# A nanobody against antibiotic biosynthesis monooxygenase

The target, antibiotic biosynthesis monooxygenase from Alphaproteobacteria: MTGITDHPGVVLVNPFTIFDGKEDAFLALWDQTEPLFREHPGYGRARLLRAIPGQVANQKAPFTHVNIAEWRSAADYEEALRHPDLRKIGGQYLKISTFNPALYEVIRDIAADRD

The starting nanobody, numbered sequentially along its chain: QVQLVESGGGPVEAGGSLRLSCAASGRTLDNYIVAWFRQAPGKEREFLSVLSVSLGLTSIADSVKGRFTMSRDPAKITVYLQMNGLKPEDTAVYYCAARDPGKGFYNPPYGNYDDWGQGTQVTVSS

This is the structural model for those sequences.
Amino acid sequence: MTGITDHPGVVLVNPFTIFDGKEDAFLALWDQTEPLFREHPGYGRARLLRAIPGQVANQKAPFTHVNIAEWRSAADYEEALRHPDLRKIGGQYLKISTFNPALYEVIRDIAADRD
Amino acid sequence: QVQLVESGGGPVEAGGSLRLSCAASGRTLDNYIVAWFRQAPGKEREFLSVLSVSLGLTSIADSVKGRFTMSRDPAKITVYLQMNGLKPEDTAVYYCAARDPGKGFYNPPYGNYDDWGQGTQVTVSS
Repeated sequence: MTGITDHPGVVLVNPFTIFDGKEDAFLALWDQTEPLFREHPGYGRARLLRAIPGQVANQKAPFTHVNIAEWRSAADYEEALRHPDLRKIGGQYLKISTFNPALYEVIRDIAADRD
Repeated sequence: QVQLVESGGGPVEAGGSLRLSCAASGRTLDNYIVAWFRQAPGKEREFLSVLSVSLGLTSIADSVKGRFTMSRDPAKITVYLQMNGLKPEDTAVYYCAARDPGKGFYNPPYGNYDDWGQGTQVTVSS
């Protein structure tokens, strides 16, 4: 099954800074909450990213982790946020991290011609 | 920076209830993470609860779970701590604190809070 649209309607970008010693708890919580979002038919792919330890060109990663998730629409994401189990457990992120999710639209979509 | 004002403290009988309020002077809290702490004489400051005002997500410390709840007024800029079943050991100064949702490169337990209220005294008589 292939997607006919290669372009999500919106992209959720959620940068996290995980408190010291809390990464295992964070990953466990993410593994509990991600499937709740995935239940929604508007959910696309998600990538949970960790900052690499050696940044190039004296750059610094301002966040320890970033979640990037594709959604069919902003309305679908908003509806998914109302999942009752997500409402029950999602506040636990506040005790182990900072985070600031927001939705973005893709305004440039460029792929390399490789392989 | 935000200037926080707590209210609603005071004397209360054991078993009674109080609702504490936390508001920003002259602006909303809707883009902040707000937490309640308390400090009894001779003890370390204790985390009680945290809320993302914009997302409506909350978490509460196990020591007060079932008795305390944190909420917000979605039409106003006020955050609340509802305290039920109060006990003499709940006697303390209660503080609200606020932090930026994205700020956290340096991270003591429960986050690094930049802005604190002056505190409101809760005294629970036996």

Binding has not been measured, and every structure and outcome here is a computed prediction.

## Contacts in CDR2 and CDR3

What do S59A and Y110D do in the first round?

They leave predicted binding about the same, so the starting design remains the template. In CDR2, Ser59 packs against the target's Gly91 and Lys95 and hydrogen-bonds to the lysine. Alanine cannot make that bond, but rests against Gln92 and Lys95. In CDR3, Tyr110 also lies against Lys95, whereas aspartate only grazes target Phe19. Neither the hydrogen bond nor the aromatic ring seems essential.

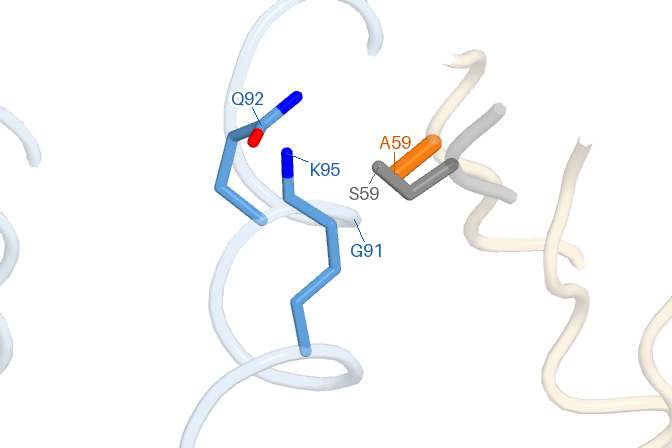
S59A beside Gly91, Gln92 and Lys95, with the old side chain gray, the new one orange and target residues blue. Each close-up shows one of several predicted models, with close polar atoms joined by dashes; only those that persist from model to model count as bonds in the text.

How does the nanobody respond to V50F with F105M?

It is a much poorer predicted binder, with no reliable placement on the target. In the template, Val50 in CDR2 meets target Leu94, and Phe105 in CDR3 meets target Pro62. A ring may be too bulky for the valine's space, though either substitution could be responsible.

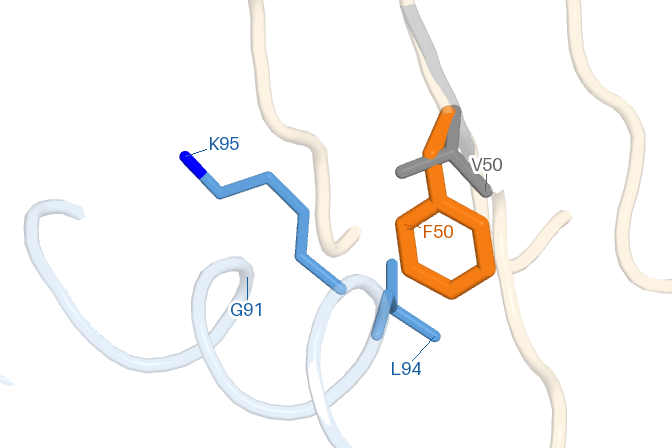
V50F overlaid on the template's pose, near target Gly91, Leu94 and Lys95.

What happens when CDR3 takes G102D and G104V?

The result is a far poorer predicted binder whose position is uncertain. Gly102 only brushes the target's Asn100, and Gly104 its Thr17 and Thr98. Glycine permits backbone shapes that other residues resist, so the charged aspartate or the branched valine may disturb the loop.

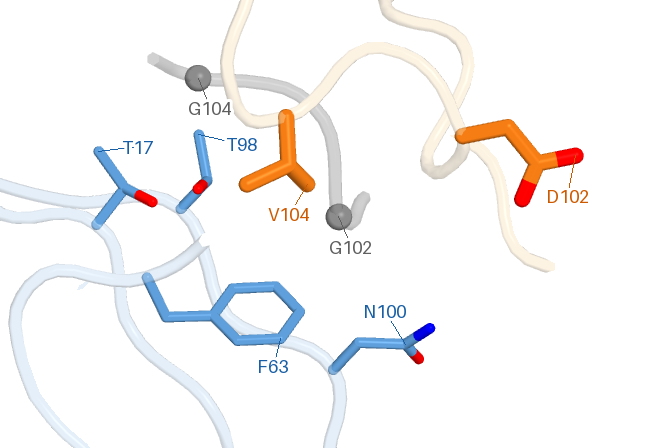
G102D and G104V superimposed on the template's pose, with target Thr17, Phe63, Thr98 and Asn100.

Where do S52V, L55W and G111Y lead?

They give a much poorer predicted binder that cannot be placed with confidence. In the template's CDR2, Ser52 touches target Leu94, while Leu55 lies against target Pro101 and hydrogen-bonds through its backbone to Arg87. Gly111 in CDR3 just reaches target Phe19. Adding two large rings may crowd the interface, but no single cause can be identified.

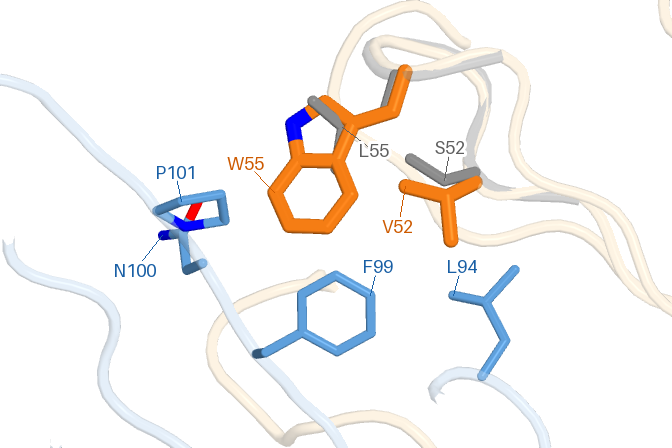
S52V and L55W set on the template's pose, beside target Leu94, Phe99, Asn100 and Pro101.

What comes of G104Q with F105K?

This variant is a better predicted binder and becomes the template. Gln104 packs against target Thr98, which glycine hardly reached. Lys105 gives up the phenylalanine's contact with target Pro62 and finds no lasting partner. A long, polar glutamine plausibly suits the threonine, and lysine is comfortable in water, but their contributions cannot be separated. Position 104 evidently has room for a side chain.

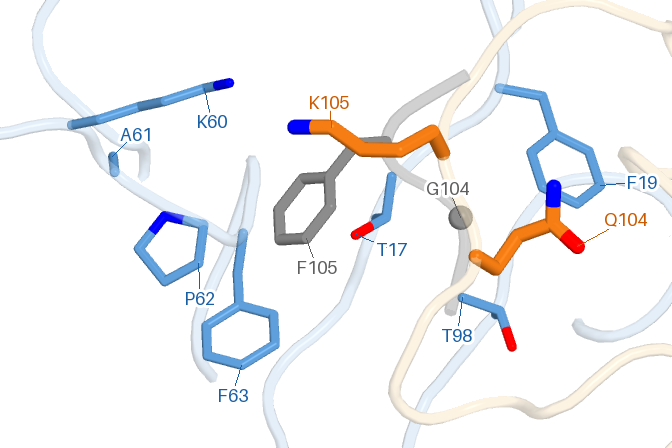
G104Q and F105K among target Thr17, Phe19, Pro62, Phe63 and Thr98.

## Around the target's Leu94, Phe99 and Pro101

How do N31G and P101V affect the new template?

Together they make a poorer predicted binder. Position 31 in CDR1 has no stable target contact as either residue. In CDR3, Pro101 skims the target's Thr98 and Phe99, while valine packs against its Asn100. The binder's Leu55 gains contacts with target Phe99 and Pro101, but its Arg99 loses hydrogen bonds to Thr98 and the Leu94 backbone. Proline's rigidity may help hold the nearby arginine in place.

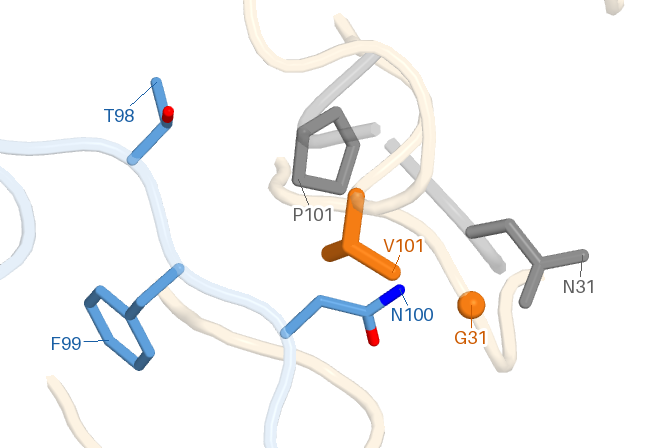
P101V and N31G, shown with target Thr98, Phe99 and Asn100.

And if P101V is paired with L57F?

That too is a poorer predicted binder. Leu57 in CDR2 lies on Gly90 of a target helix, and the larger phenylalanine reaches Leu86 as well. Val101 again meets target Asn100, and the binder's Arg99 loses the same hydrogen bonds. The repeated loss suggests a role for the shared valine, without proving it.

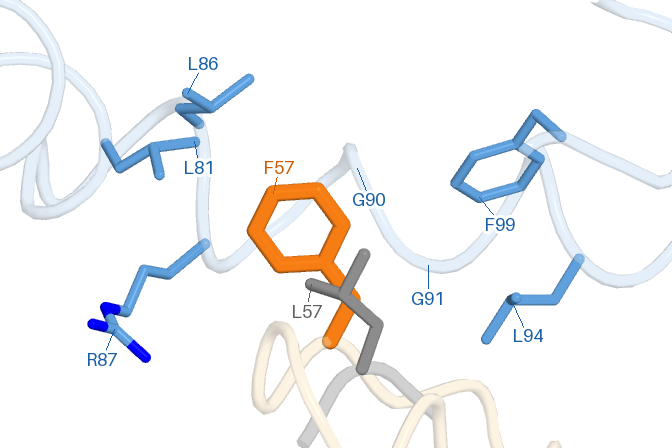
L57F beside target Leu86, Arg87, Gly90 and Phe99.

What is the effect of L55Y plus Y106H?

The pair yields a poorer predicted binder. Tyr55 keeps the backbone hydrogen bond to target Arg87 and adds packing against target Pro101, which Leu55 lacks in this template. In CDR3, Tyr106 lightly touches the target's Thr17 and Asp20, and histidine retains only the latter. These small changes do not explain the decline.

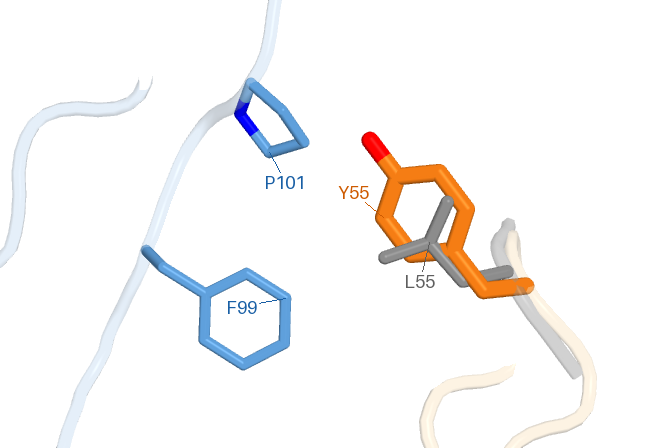
L55Y next to the target's Phe99 and Pro101.

What if Y106H comes with L57M and T58D?

This combination is a comparable predicted binder, and the template stays. Flexible Met57 extends the leucine's contact with target Gly90 to Leu86 and Arg87. Asp58, like threonine, only skims the target's Gly91 and Leu94, now with Gln92 too. His106 has no persistent contact. Either the histidine costs little, which would implicate Tyr55 in the previous round, or its partners offset it.

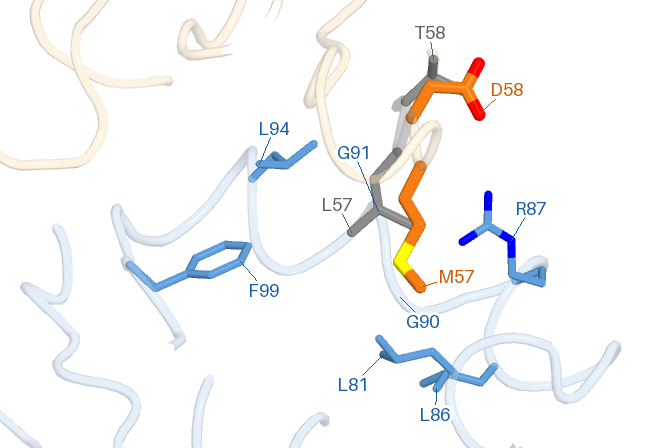
L57M and T58D along target Leu86, Arg87, Gly90, Gly91 and Leu94.

How does the design fare with S52Y and N107P?

It is a better predicted binder and takes over as the template. Tyr52 keeps the serine's contact with target Leu94, packs against Phe99 and hydrogen-bonds to that residue's backbone. Tyrosine seems well suited here, offering a ring to hydrophobic side chains and a hydroxyl to the edge of a strand. Nearby, the binder's Leu55 gains target Pro101, and its Leu57 gains Arg87 and Phe99. Position 107 has no steady contact before or after, though proline could contribute by stiffening CDR3.

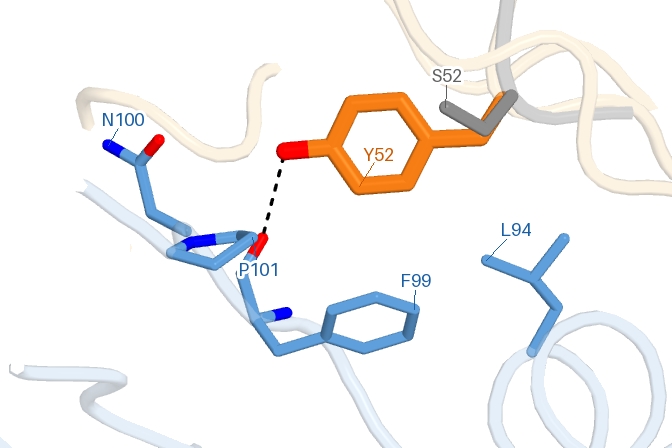
S52Y with target Leu94, Phe99, Asn100 and Pro101.

## The helix face and the neighboring strand

What do N31G and L57F do alongside Tyr52?

They produce a far poorer predicted binder. Phe57 touches the same target residues as leucine, namely Arg87, Gly90 and Phe99, and position 31 still has no firm contact. The losses lie in CDR3, where Arg99 releases its hydrogen bonds to the backbone of target Leu94 and Ser97, and Gln104 leaves Thr17. A bulkier ring or a looser CDR1 might act at a distance.

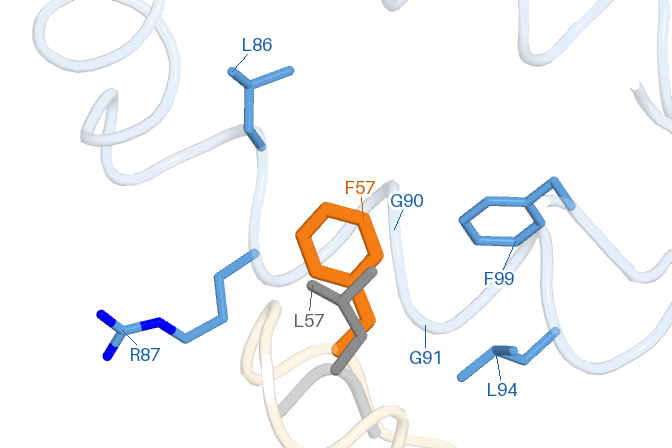
L57F against target Arg87, Gly90 and Phe99.

What about L57F with D100S?

Again the variant is a much poorer predicted binder. The nanobody shifts, and Phe57 keeps target Gly90 and Phe99 but loses Arg87. In CDR3, Arg99 loses its bond to the target's Ser97 backbone, and Gln104 parts from Thr17 and Phe63. Neither Asp100 nor its serine replacement holds a target contact, so any role for the aspartate is probably indirect, perhaps in shaping the loop.

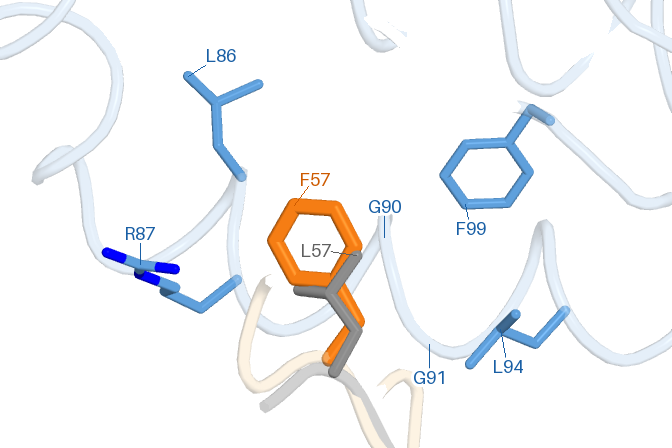
L57F near target Arg87, Gly90, Leu94 and Phe99.

How do L57F and P101V behave on this template?

They make it a poorer predicted binder, in a shifted pose. Phe57 trades target Arg87 for Leu81 and Leu86, while Val101 keeps only a light touch on Asn100, losing the proline's faint contacts with Thr98 and Phe99. The binder gains hydrogen bonds from Tyr52 to Asn100 and between the Thr58 and Arg87 backbones, and its Pro109 meets Phe19. However, its Ile33 leaves Leu94, and Arg99 loses its bonds to the Leu94 and Ser97 backbone. The gains apparently fail to cover these losses.

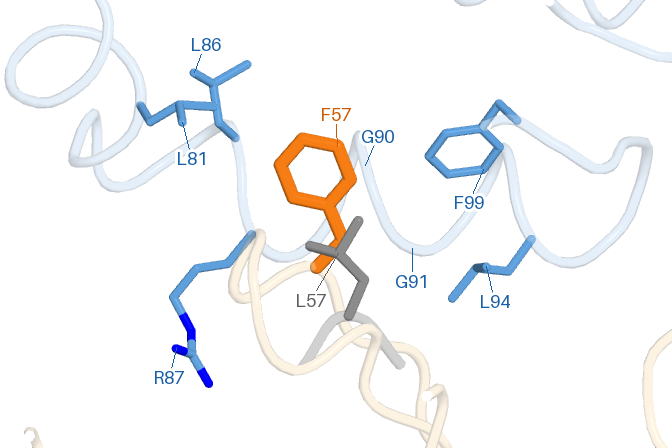
L57F among target Leu81, Leu86, Gly90 and Phe99.

What follows from L55Y with Y106N?

A poorer predicted binder results. Tyr55 preserves the leucine's contacts and adds a hydrogen bond to the backbone of target Pro101. In this template, though, Tyr106 lies along target residues Ala61 to Thr64, with a backbone-to-backbone bond to Pro62, and the smaller asparagine keeps none of this. The binder's Pro107 picks up Thr17 as Gln104 leaves it, and Asn112 loses Phe19. Losing the ring at 106 may be costly, although Tyr55 is also common to both rounds that test it.

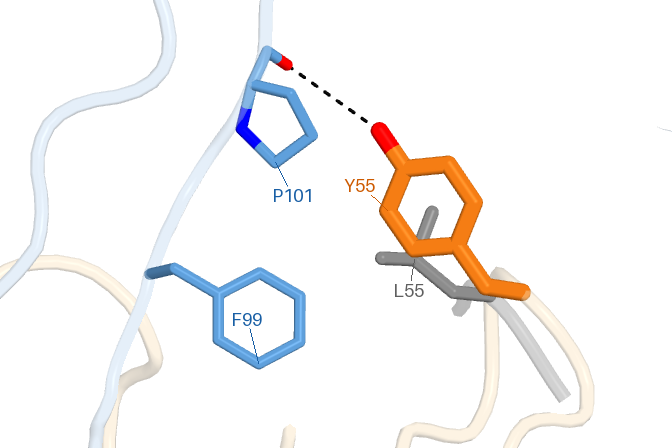
L55Y alongside target Phe99 and Pro101.

What happens with I33L, L57F and R99Q together?

This variant is a far better predicted binder and becomes the template. The pose shifts, and Phe57 exchanges target Arg87 for Leu86 and Gly91 while keeping Gly90 and Phe99. Glycines leave a flat patch on a helix that can seat a ring. The binder's Leu55 gains Leu81 and Phe99, and Tyr52 hydrogen-bonds to Asn100.

Much is also surrendered. Leu33 in CDR1 only grazes target Leu94, where isoleucine packed. Gln99 keeps neither the arginine's contact with Phe19 nor its bonds to Leu94, Ser97 and Thr98. The binder's Gly56 loses its bond to Arg87, Ser59 leaves Gly91, and Gln104 leaves Thr17.

Every earlier Phe57 variant retains Arg99 but loses some of its bonds. Replacing the arginine may let CDR2 settle into a pose that suits the ring, though no substitution is isolated here.

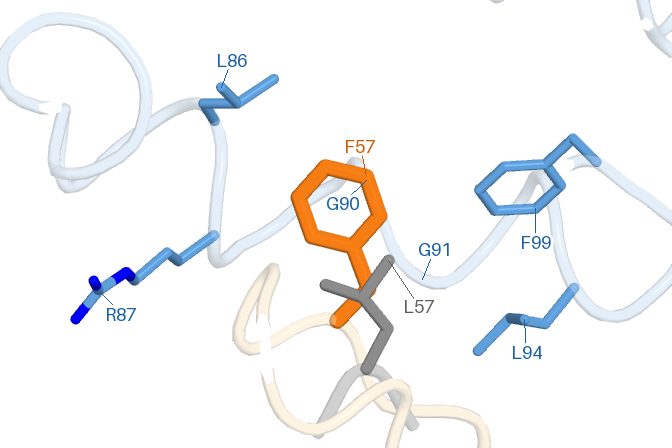
L57F with target Leu86, Gly90, Gly91 and Phe99.

## The interface as a whole

The best design carries I33L, S52Y, L57F, R99Q, G104Q, F105K and N107P. It is a far better predicted binder than the starting nanobody, with a confidently modelled interface.

Its sequence: QVQLVESGGGPVEAGGSLRLSCAASGRTLDNYLVAWFRQAPGKEREFLSVLYVSLGFTSIADSVKGRFTMSRDPAKITVYLQMNGLKPEDTAVYYCAAQDPGKQKYPPPYGNYDDWGQGTQVTVSS

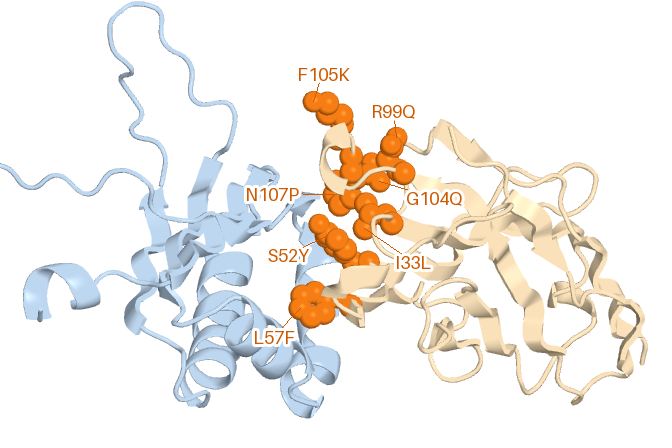
The final complex, with the target pale blue, the binder pale orange and side chains that differ from the start as orange spheres.

What does this target want from a binder?

The predictions favor a largely hydrophobic CDR2. Compact Val50 meets target Leu94, and Tyr52 covers Leu94, Phe99 and Pro101 while hydrogen-bonding to Asn100 and the Phe99 backbone. Aliphatic Leu55 fits against Leu81, Phe99 and Pro101. Aromatic Phe57 spans Leu86, Gly90, Gly91 and Phe99, but is favored only in the company of Leu33 and Gln99.

Around this core, the binder's small Ser59 meets Leu94 and Lys95, polar Gln104 meets Thr98, and rigid Pro107 meets Phe19 and Lys95. Framework residues Lys65 and Arg72 sit near the target's Lys95 and Arg87, respectively, leaving like-charge pairs whose cost is untested.

The predictions disfavor variants with rings at binder positions 50 or 55, and those replacing Asn31, Asp100, Pro101, Gly102 or Gly111, although each of these changes comes with others. Added contacts alone are a weak guide, and the models favor combinations that suit the whole pose.